Scientist: How does a binder grip a helical surface where hydrophobic side chains lie among glutamines and charged residues? Covering the former is usually favorable, but burying the latter costs them their water. The target is UPF0342 protein BpJC7_12990 from Heyndrickxia, and the binder is an 88-residue minibinder.

Target sequence: MPANLYEYAYMLEKGIRNSGEFATLKQAYENVQANSGAKALFDHFRHLQLKLQEKQVQGLPITEEEAKQAQASMAAAQANPAIVQLINAEQRLSAVLNEINKILVKPIEELYAGK

Starting binder sequence: SMTLEEVVEKFEDLVNNGFTPEEANEAIDDGTEAVQDILDSTEEKVVKITAEGVLDALGKDKGDDAVEQFNILIRFLKKFLYIVNQYQ

Backbone model:
């Protein structure tokens, strides 16, 4: 019988929740949330990033004012150790997810390579 | 010198595969050169503003701090690459 892909996907979700990379991310996130200054700065940084990403999807240009706001937000985030650690943890987990995705697409890649 | 696209790819490879402080500083030097080349050649104000900010971020992270700051720099570089491509 064909395997149920969703059952395997939920097992993978459980594995991610139990991973060291997720534990590090959770701790870094909680550290930011516990500091009202870091929380406010991170929320502003993320809100601005989402706004600009939405403009990217729509093909809309970034304005000079938005570029200045993004620069100020970048500088403030870089100066905050808790935010830097959160971004580091996000990137480590993202790297794991990218490797998992390479595994997931391998049958499709092999099919197109004639294997 | 490397193009901005090549620098972003180098940063991604280092993040995904692990890196030494020496590799991080080399990548930061490559990124600084690529971003400076764009800053020197562009007439677009948005590109200039963004390039100046990325150069400032890259300059603050050299030396022993490069490893700890490296992951935030790739985010800045990817955003800058998108902005540059919008004006080309």
């Amino acid at each position: 019988m064909p395997a149920n892909l969703y059952e395997y996907a939920y097992m993978l979700e459980k594995g991610i929740r139990n991973s060291g990379e997720f534990a590090t991310l959770k701790q870094a996130y909680e550290n930011v949330q516990a500091n009202s200054g870091a929380k406010a700065l991170f929320d502003h940084f993320r809100h601005l990033q989402l706004k600009l990403q939405e403009k990217q999807v729509q093909g809309l240009p970034i304005t000079e004012e938005e570029a200045k706001q993004a620069q100020a937000s970048m500088a403030a985030a870089q100066a905050n150790p808790a935010i830097v650690q959160l971004i580091n943890a996000e990137q480590r987990l993202s790297a794991v997810l990218n490797e998992i995705n390479k595994i997931l697409v391998k049958p499709i890649e092999e099919l197109y390579a004639g294997k | 010198s490397m193009t901005l696209e090549e620098v972003v790819e180098k940063f991604e490879d280092l993040v995904n595969n692990g890196f030494t402080p020496e590799e991080a500083n080399e990548a930061i030097d490559d990124g600084t050169e690529a971003v400076q080349d764009i800053l020197d050649s562009t007439e677009e104000k948005v590109v200039k503003i963004t390039a100046e900010g990325v150069l400032d971020a890259l300059g603050k992270d050299k030396g022993d701090d490069a490893v700890e700051q490296f992951n935030i720099l790739i985010r800045f570089l990817k955003k800058f690459l998108y902005i540059v491509n919008q004006y080309q």

Colleague: The structures and binding effects are all computed rather than measured, so they may be mistaken. Each variant is compared with the parent sequence, meaning the best binder so far.

Scientist: What comes of D61→E/L73→Y, in binder helices 3 and 4?

Colleague: Predicted affinity is about the same, so neither is kept. D61 hydrogen-bonds to target Q78, whereas the longer glutamate finds no lasting partner. Position 73 only grazes Q78 with either side chain.

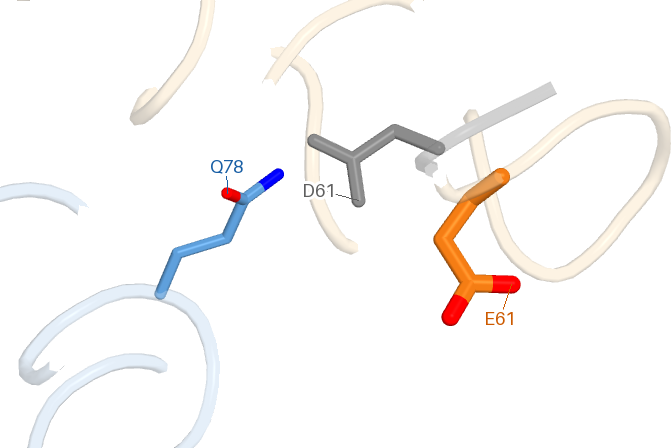
D61→E beside target Q78, with the old side chain gray, the new one orange and target residues blue. Throughout, dashed lines are the polar contacts of just the one model drawn; the text counts only contacts that most of the models share.

Scientist: And Q86→M, in helix 4?

Colleague: It is predicted to diminish binding, and Q86 stays. The glutamine hydrogen-bonds to the backbone of target L60, which methionine cannot do in the same way. That may explain the loss, but this variant's placement on the target is too uncertain to tell.

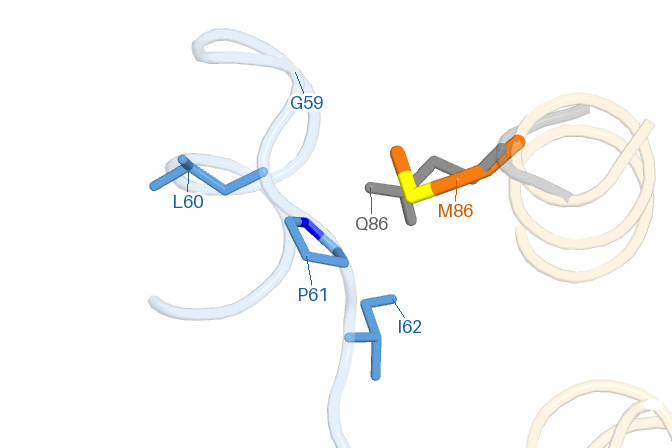
Q86→M with target G59, L60, P61 and I62.

Scientist: What about N71→H, in the same helix?

Colleague: The change is computed to be neutral and is left out. Asparagine hydrogen-bonds to target N88 and rests against N88 and Q91. Histidine retains only the N88 packing, suggesting that the bond is dispensable.

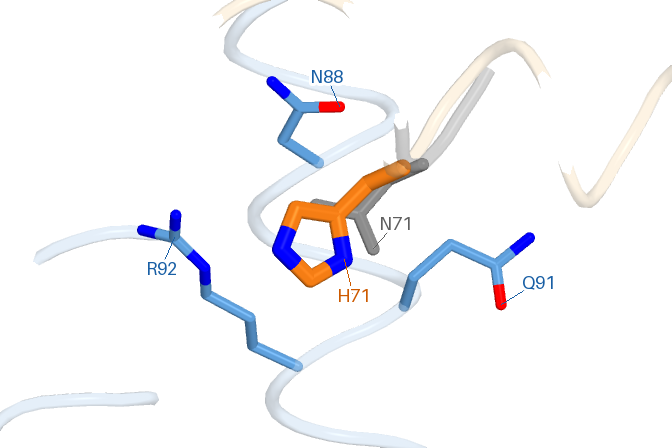
N71→H near target N88, Q91 and R92.

Scientist: How does T50→L/Y82→M fare, across helices 3 and 4?

Colleague: This variant is predicted to bind far more tightly and becomes the parent sequence. Threonine hardly reaches target A67, while leucine settles against it. M82 still lies against target Q56, without tyrosine's hydrogen bond to that backbone. Binder I49, V54 and K60 also gain contact with target Q71, M74 and Q78, respectively. Helix 3 may therefore fit more snugly, though neither change can be credited alone.

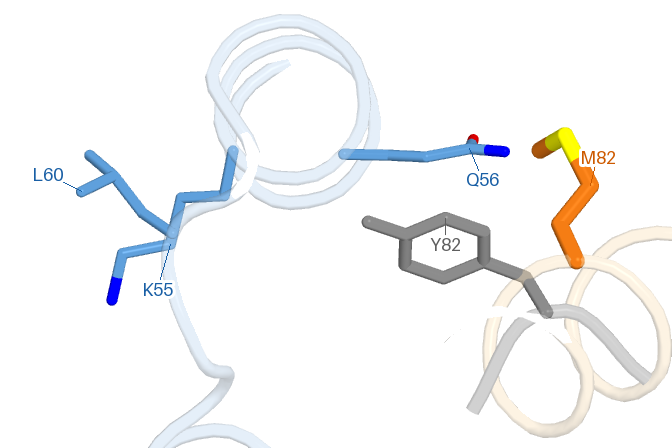
Y82→M with target K55, Q56 and L60.

Scientist: What does L73→I do in helix 4?

Colleague: Predicted binding holds level, and L73 remains. Both isomers merely brush target Q78, so their branching probably matters little to the interface.

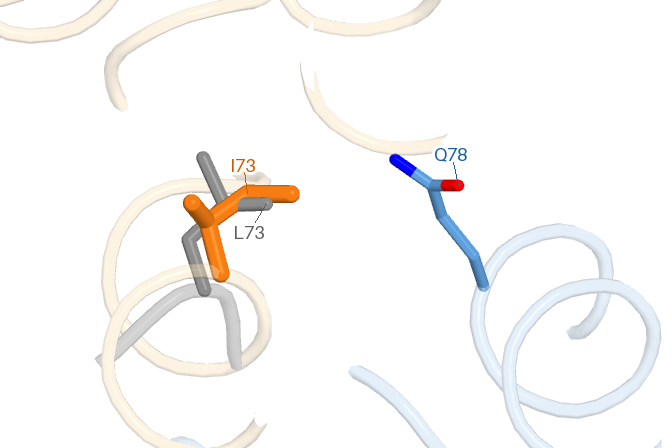
L73→I beside target Q78.

Scientist: And N16→S/F76→W, in helices 1 and 4?

Colleague: That variant is expected to be a weaker binder and is set aside. Serine loses asparagine's faint contact with target A95 and E99. Tryptophan meets target F45 and M74 as phenylalanine does, but binder K60 and Q69 lose interactions with target Q78. The larger ring may disturb its surroundings, though the two changes are not separated.

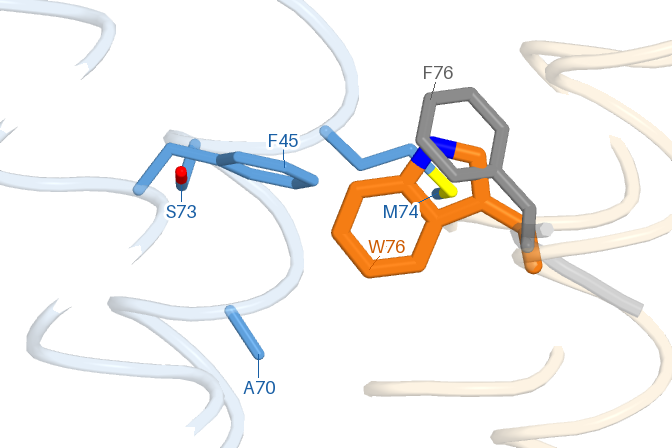
F76→W among target F45, A70, S73 and M74.

Scientist: What about N16→Y alone?

Colleague: Predicted affinity hardly moves, so N16 stays. Tyrosine turns a marginal contact with target E99 into packing and a hydrogen bond. Perhaps that only repays the cost of displacing water from the carboxylate.

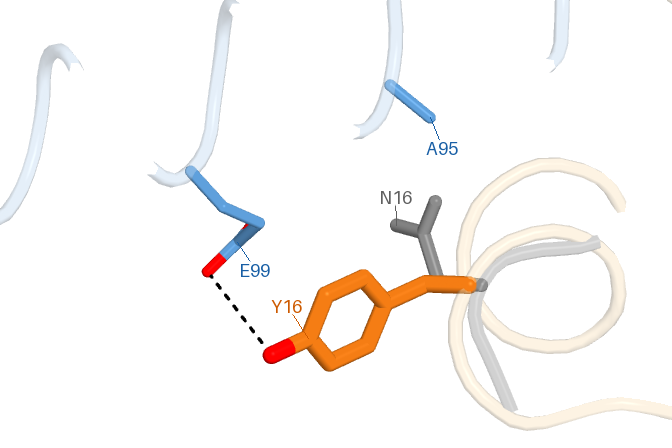
N16→Y near target A95 and E99.

Scientist: How does K79→F, in helix 4, compare?

Colleague: It is predicted to boost binding and joins the parent sequence. Lysine skims target Q49 and Q53, whereas phenylalanine nestles against target L52 and A70. Those nonpolar residues plausibly suit an uncharged neighbor better.

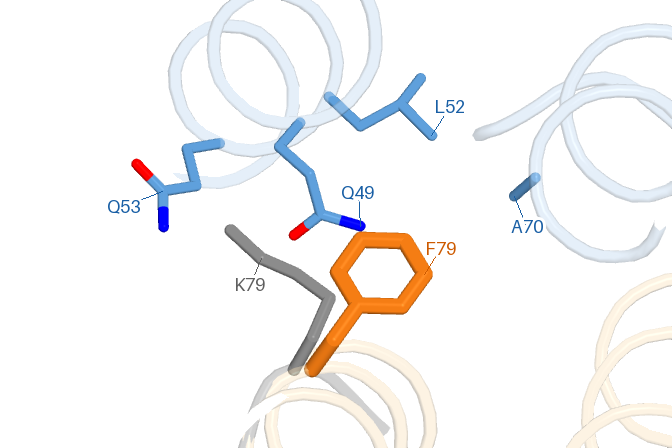
K79→F with target Q49, L52, Q53 and A70.

Scientist: And E52→N/M82→E, in helices 3 and 4?

Colleague: The pair is computed to make little difference and is not retained. Position 52 stays at the fringe of target Q71. E82 trades methionine's packing against target Q53 and Q56 for a backbone hydrogen bond to Q56, so methionine seems replaceable here.

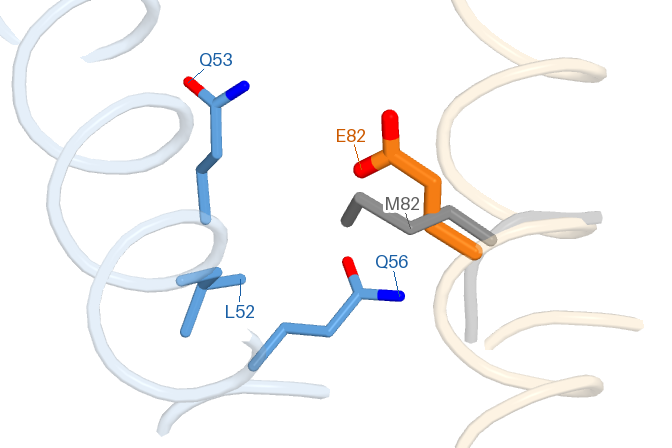
M82→E beside target L52, Q53 and Q56.

Scientist: What happens with L50→V/F79→Q?

Colleague: The variant is expected to bind about as well, and the parent sequence stands. Valine preserves leucine's contact with target A67. Glutamine gives up the ring's packing and only skirts target Q49, L52, A70 and M74. So the predicted gain from K79→F may owe something to removing lysine, although the accompanying change clouds that inference.

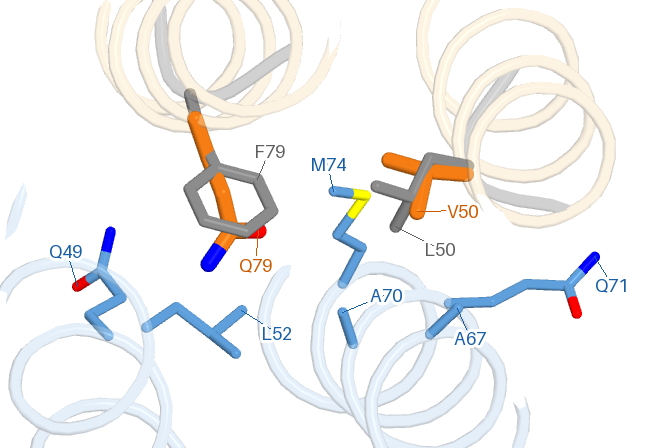
L50→V/F79→Q with target Q49, L52, A67, A70, Q71 and M74.

Scientist: And F76→L by itself?

Colleague: Predicted affinity is lower, so F76 stays. Phenylalanine spans target F45, M74 and Q78, while leucine reaches F45 and M74 but misses Q78. Binder Q69 also loses its hydrogen bond to Q78. The flat ring apparently fills this space better than a smaller, branched side chain.

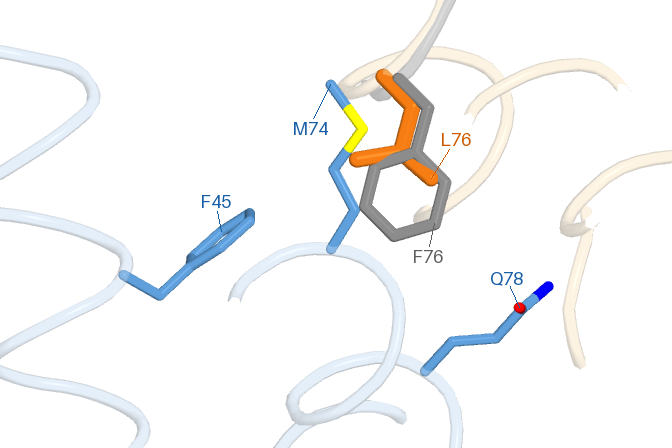
F76→L among target F45, M74 and Q78.

Scientist: What about E68→P/Q69→L, early in helix 4?

Colleague: Binding is predicted to be similar, and neither carries forward. The backbone hydrogen bond from position 68 to target N88 survives. Leucine exchanges glutamine's hydrogen bond to target Q78 for packing against Q78 and V84, possibly an even trade.

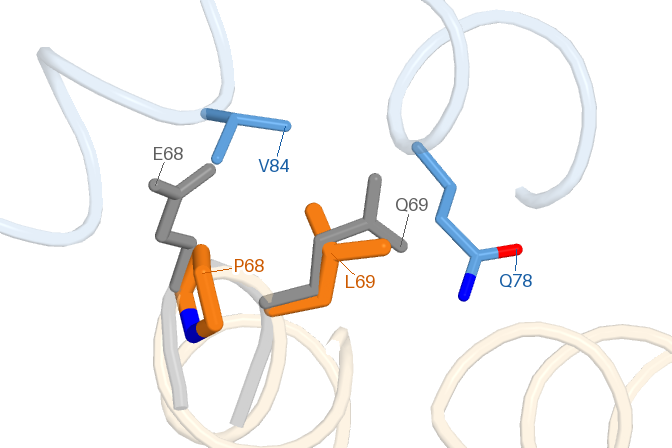
E68→P/Q69→L near target Q78 and V84.

Scientist: How does N71→Q/F76→M come out?

Colleague: It is predicted to bind far more weakly and is dropped. Position 71 still lies against target N88 and Q91. Methionine keeps contact with target M74 and Q78 but loses F45, while binder V46 and I49 lose contact with target A67 and Q71. Losing the aromatic pairing may unsettle the wider interface, though the change at 71 could contribute.

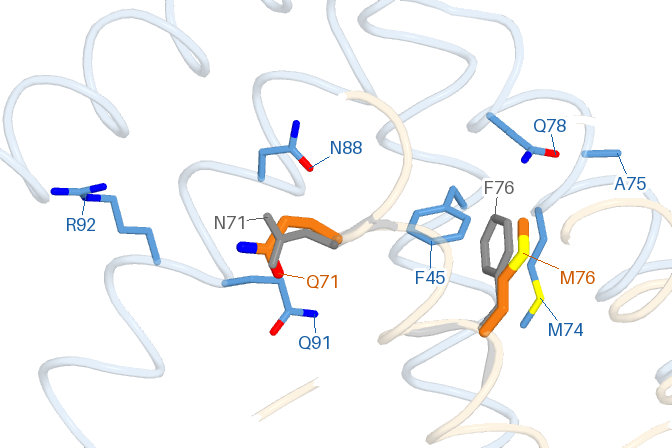
N71→Q/F76→M with target F45, M74, A75, Q78, N88, Q91 and R92.

Scientist: What does the charge reversal K45→E do in helix 3?

Colleague: Computed affinity is essentially unchanged, so K45 remains. Either side chain leans on target E64, which suggests that charge matters little in this contact.

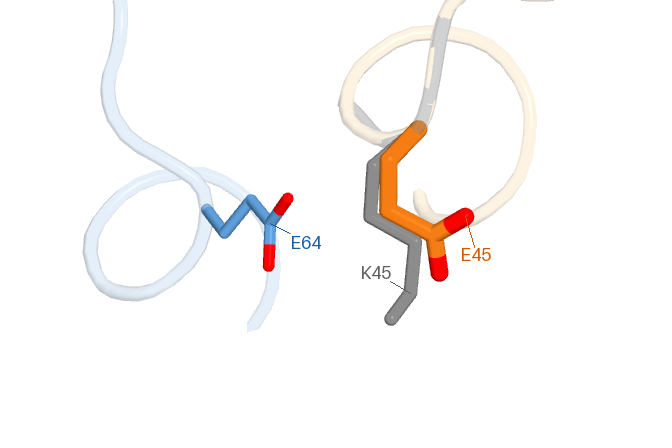
K45→E beside target E64.

Scientist: And D61→A, further along that helix?

Colleague: The change is computed to be favorable and enters the parent sequence. Aspartate by now has only a glancing contact with target Q78, as does alanine, but binder Q69 gains packing against Q78. Alanine may help by favoring the helix or by removing a charge that the earlier glutamate retains. The contacts alone don't settle it.

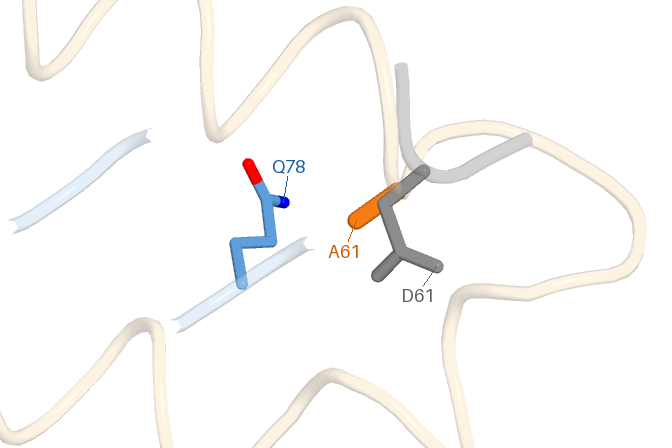
D61→A beside target Q78.

Scientist: What about N71→L/I74→L, both in helix 4?

Colleague: Predicted affinity is higher, and both carry forward. L71 gives up the hydrogen bond that asparagine makes to target N88 in the parent sequence, but extends its packing from target N88 and Q91 to R92. Position 74 remains peripheral to Q91, while binder R75 gains contact there. Leucine may suit the carbon-rich stems of these polar residues, though the credit belongs to the pair.

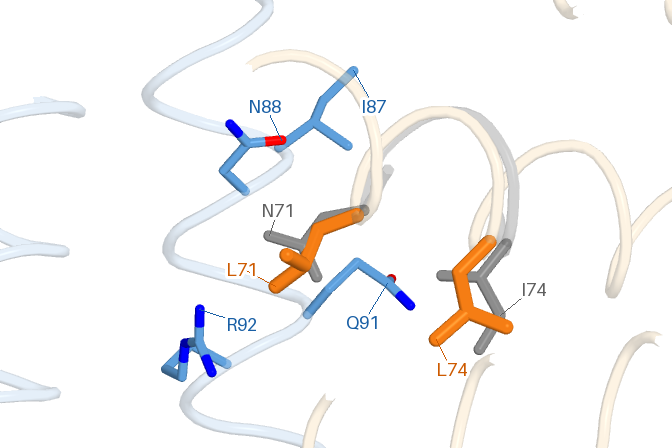
N71→L/I74→L with target I87, N88, Q91 and R92.

Scientist: And Q69→M/F76→D?

Colleague: Together they are computed to be unfavorable, so the parent sequence is unchanged. Methionine rests against target Q78 and V84 but lacks glutamine's hydrogen bonds to Q78. Aspartate keeps contact with target M74 and loses F45 and Q78. A charge beside that hydrophobic patch is probably costly, and the missing bonds may matter too.

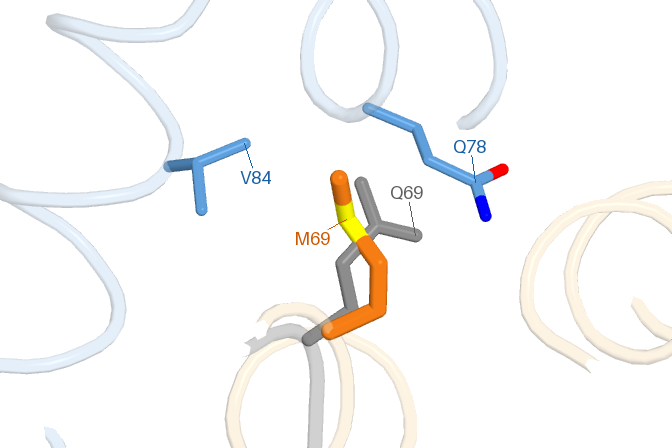
Q69→M near target Q78 and V84.

Scientist: What does G53→I do in helix 3?

Colleague: The variant is expected to be a comparable binder, and G53 stays. Glycine scarcely meets target Q71 and M74, while isoleucine covers both and A75. However, binder V54 and I72 lose contact with target M74 and A77, so the added bulk may just redistribute packing.

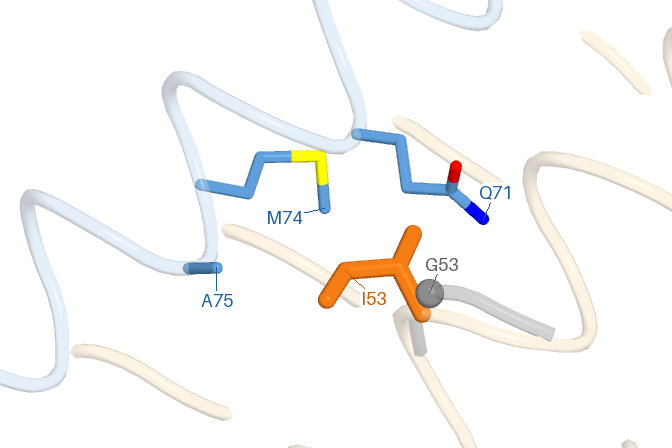
G53→I with target Q71, M74 and A75.

Scientist: Which sequence ranks best overall?

Colleague: The one carrying T50→L/D61→A/N71→L/I74→L/K79→F/Y82→M. It is predicted to bind far more tightly than the start, and its interface is modelled with confidence.

Final binder sequence: SMTLEEVVEKFEDLVNNGFTPEEANEAIDDGTEAVQDILDSTEEKVVKILAEGVLDALGKAKGDDAVEQFLILLRFLKFFLMIVNQYQ

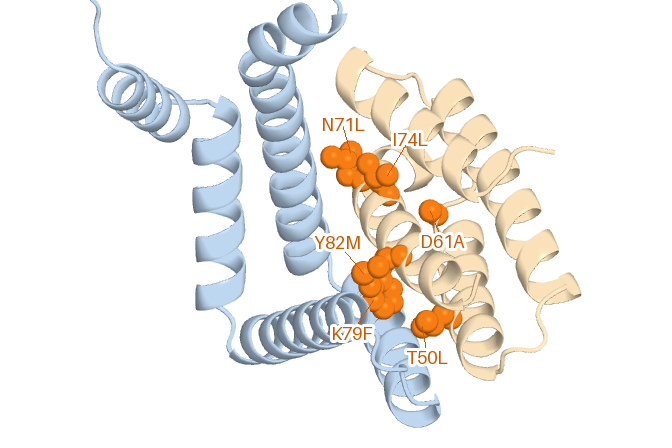
The whole final complex, with the target pale blue, the binder pale orange and side chains that differ from the start as orange spheres.

Scientist: So what does this target want from a binder?

Colleague: The predictions favor a largely nonpolar face on binder helices 3 and 4, with phenylalanine at 76 against target F45, M74 and Q78. Around it they favor leucine or valine at 50 against target A67, an uncharged residue at 79 near target L52 and A70, alanine at 61, and leucines at 71 and 74 taken together. Binder V46, I49, I72 and I83 supply further packing, though no variant probes them.

Polar contacts complete the modelled interface. Binder Q86 and Y87 hydrogen-bond to the target's loop backbone at L60 and I62, binder Q69 bonds to target Q78, and binder R75 forms a salt bridge with target E90. Binder positions 45, 73 and 82 appear tolerant, and extra contacts at 16 or 53 bring no predicted gain. The predictions argue against methionine in place of Q86 and against replacing F76, since every variant with a larger, nonaromatic or charged residue there is expected to bind more weakly.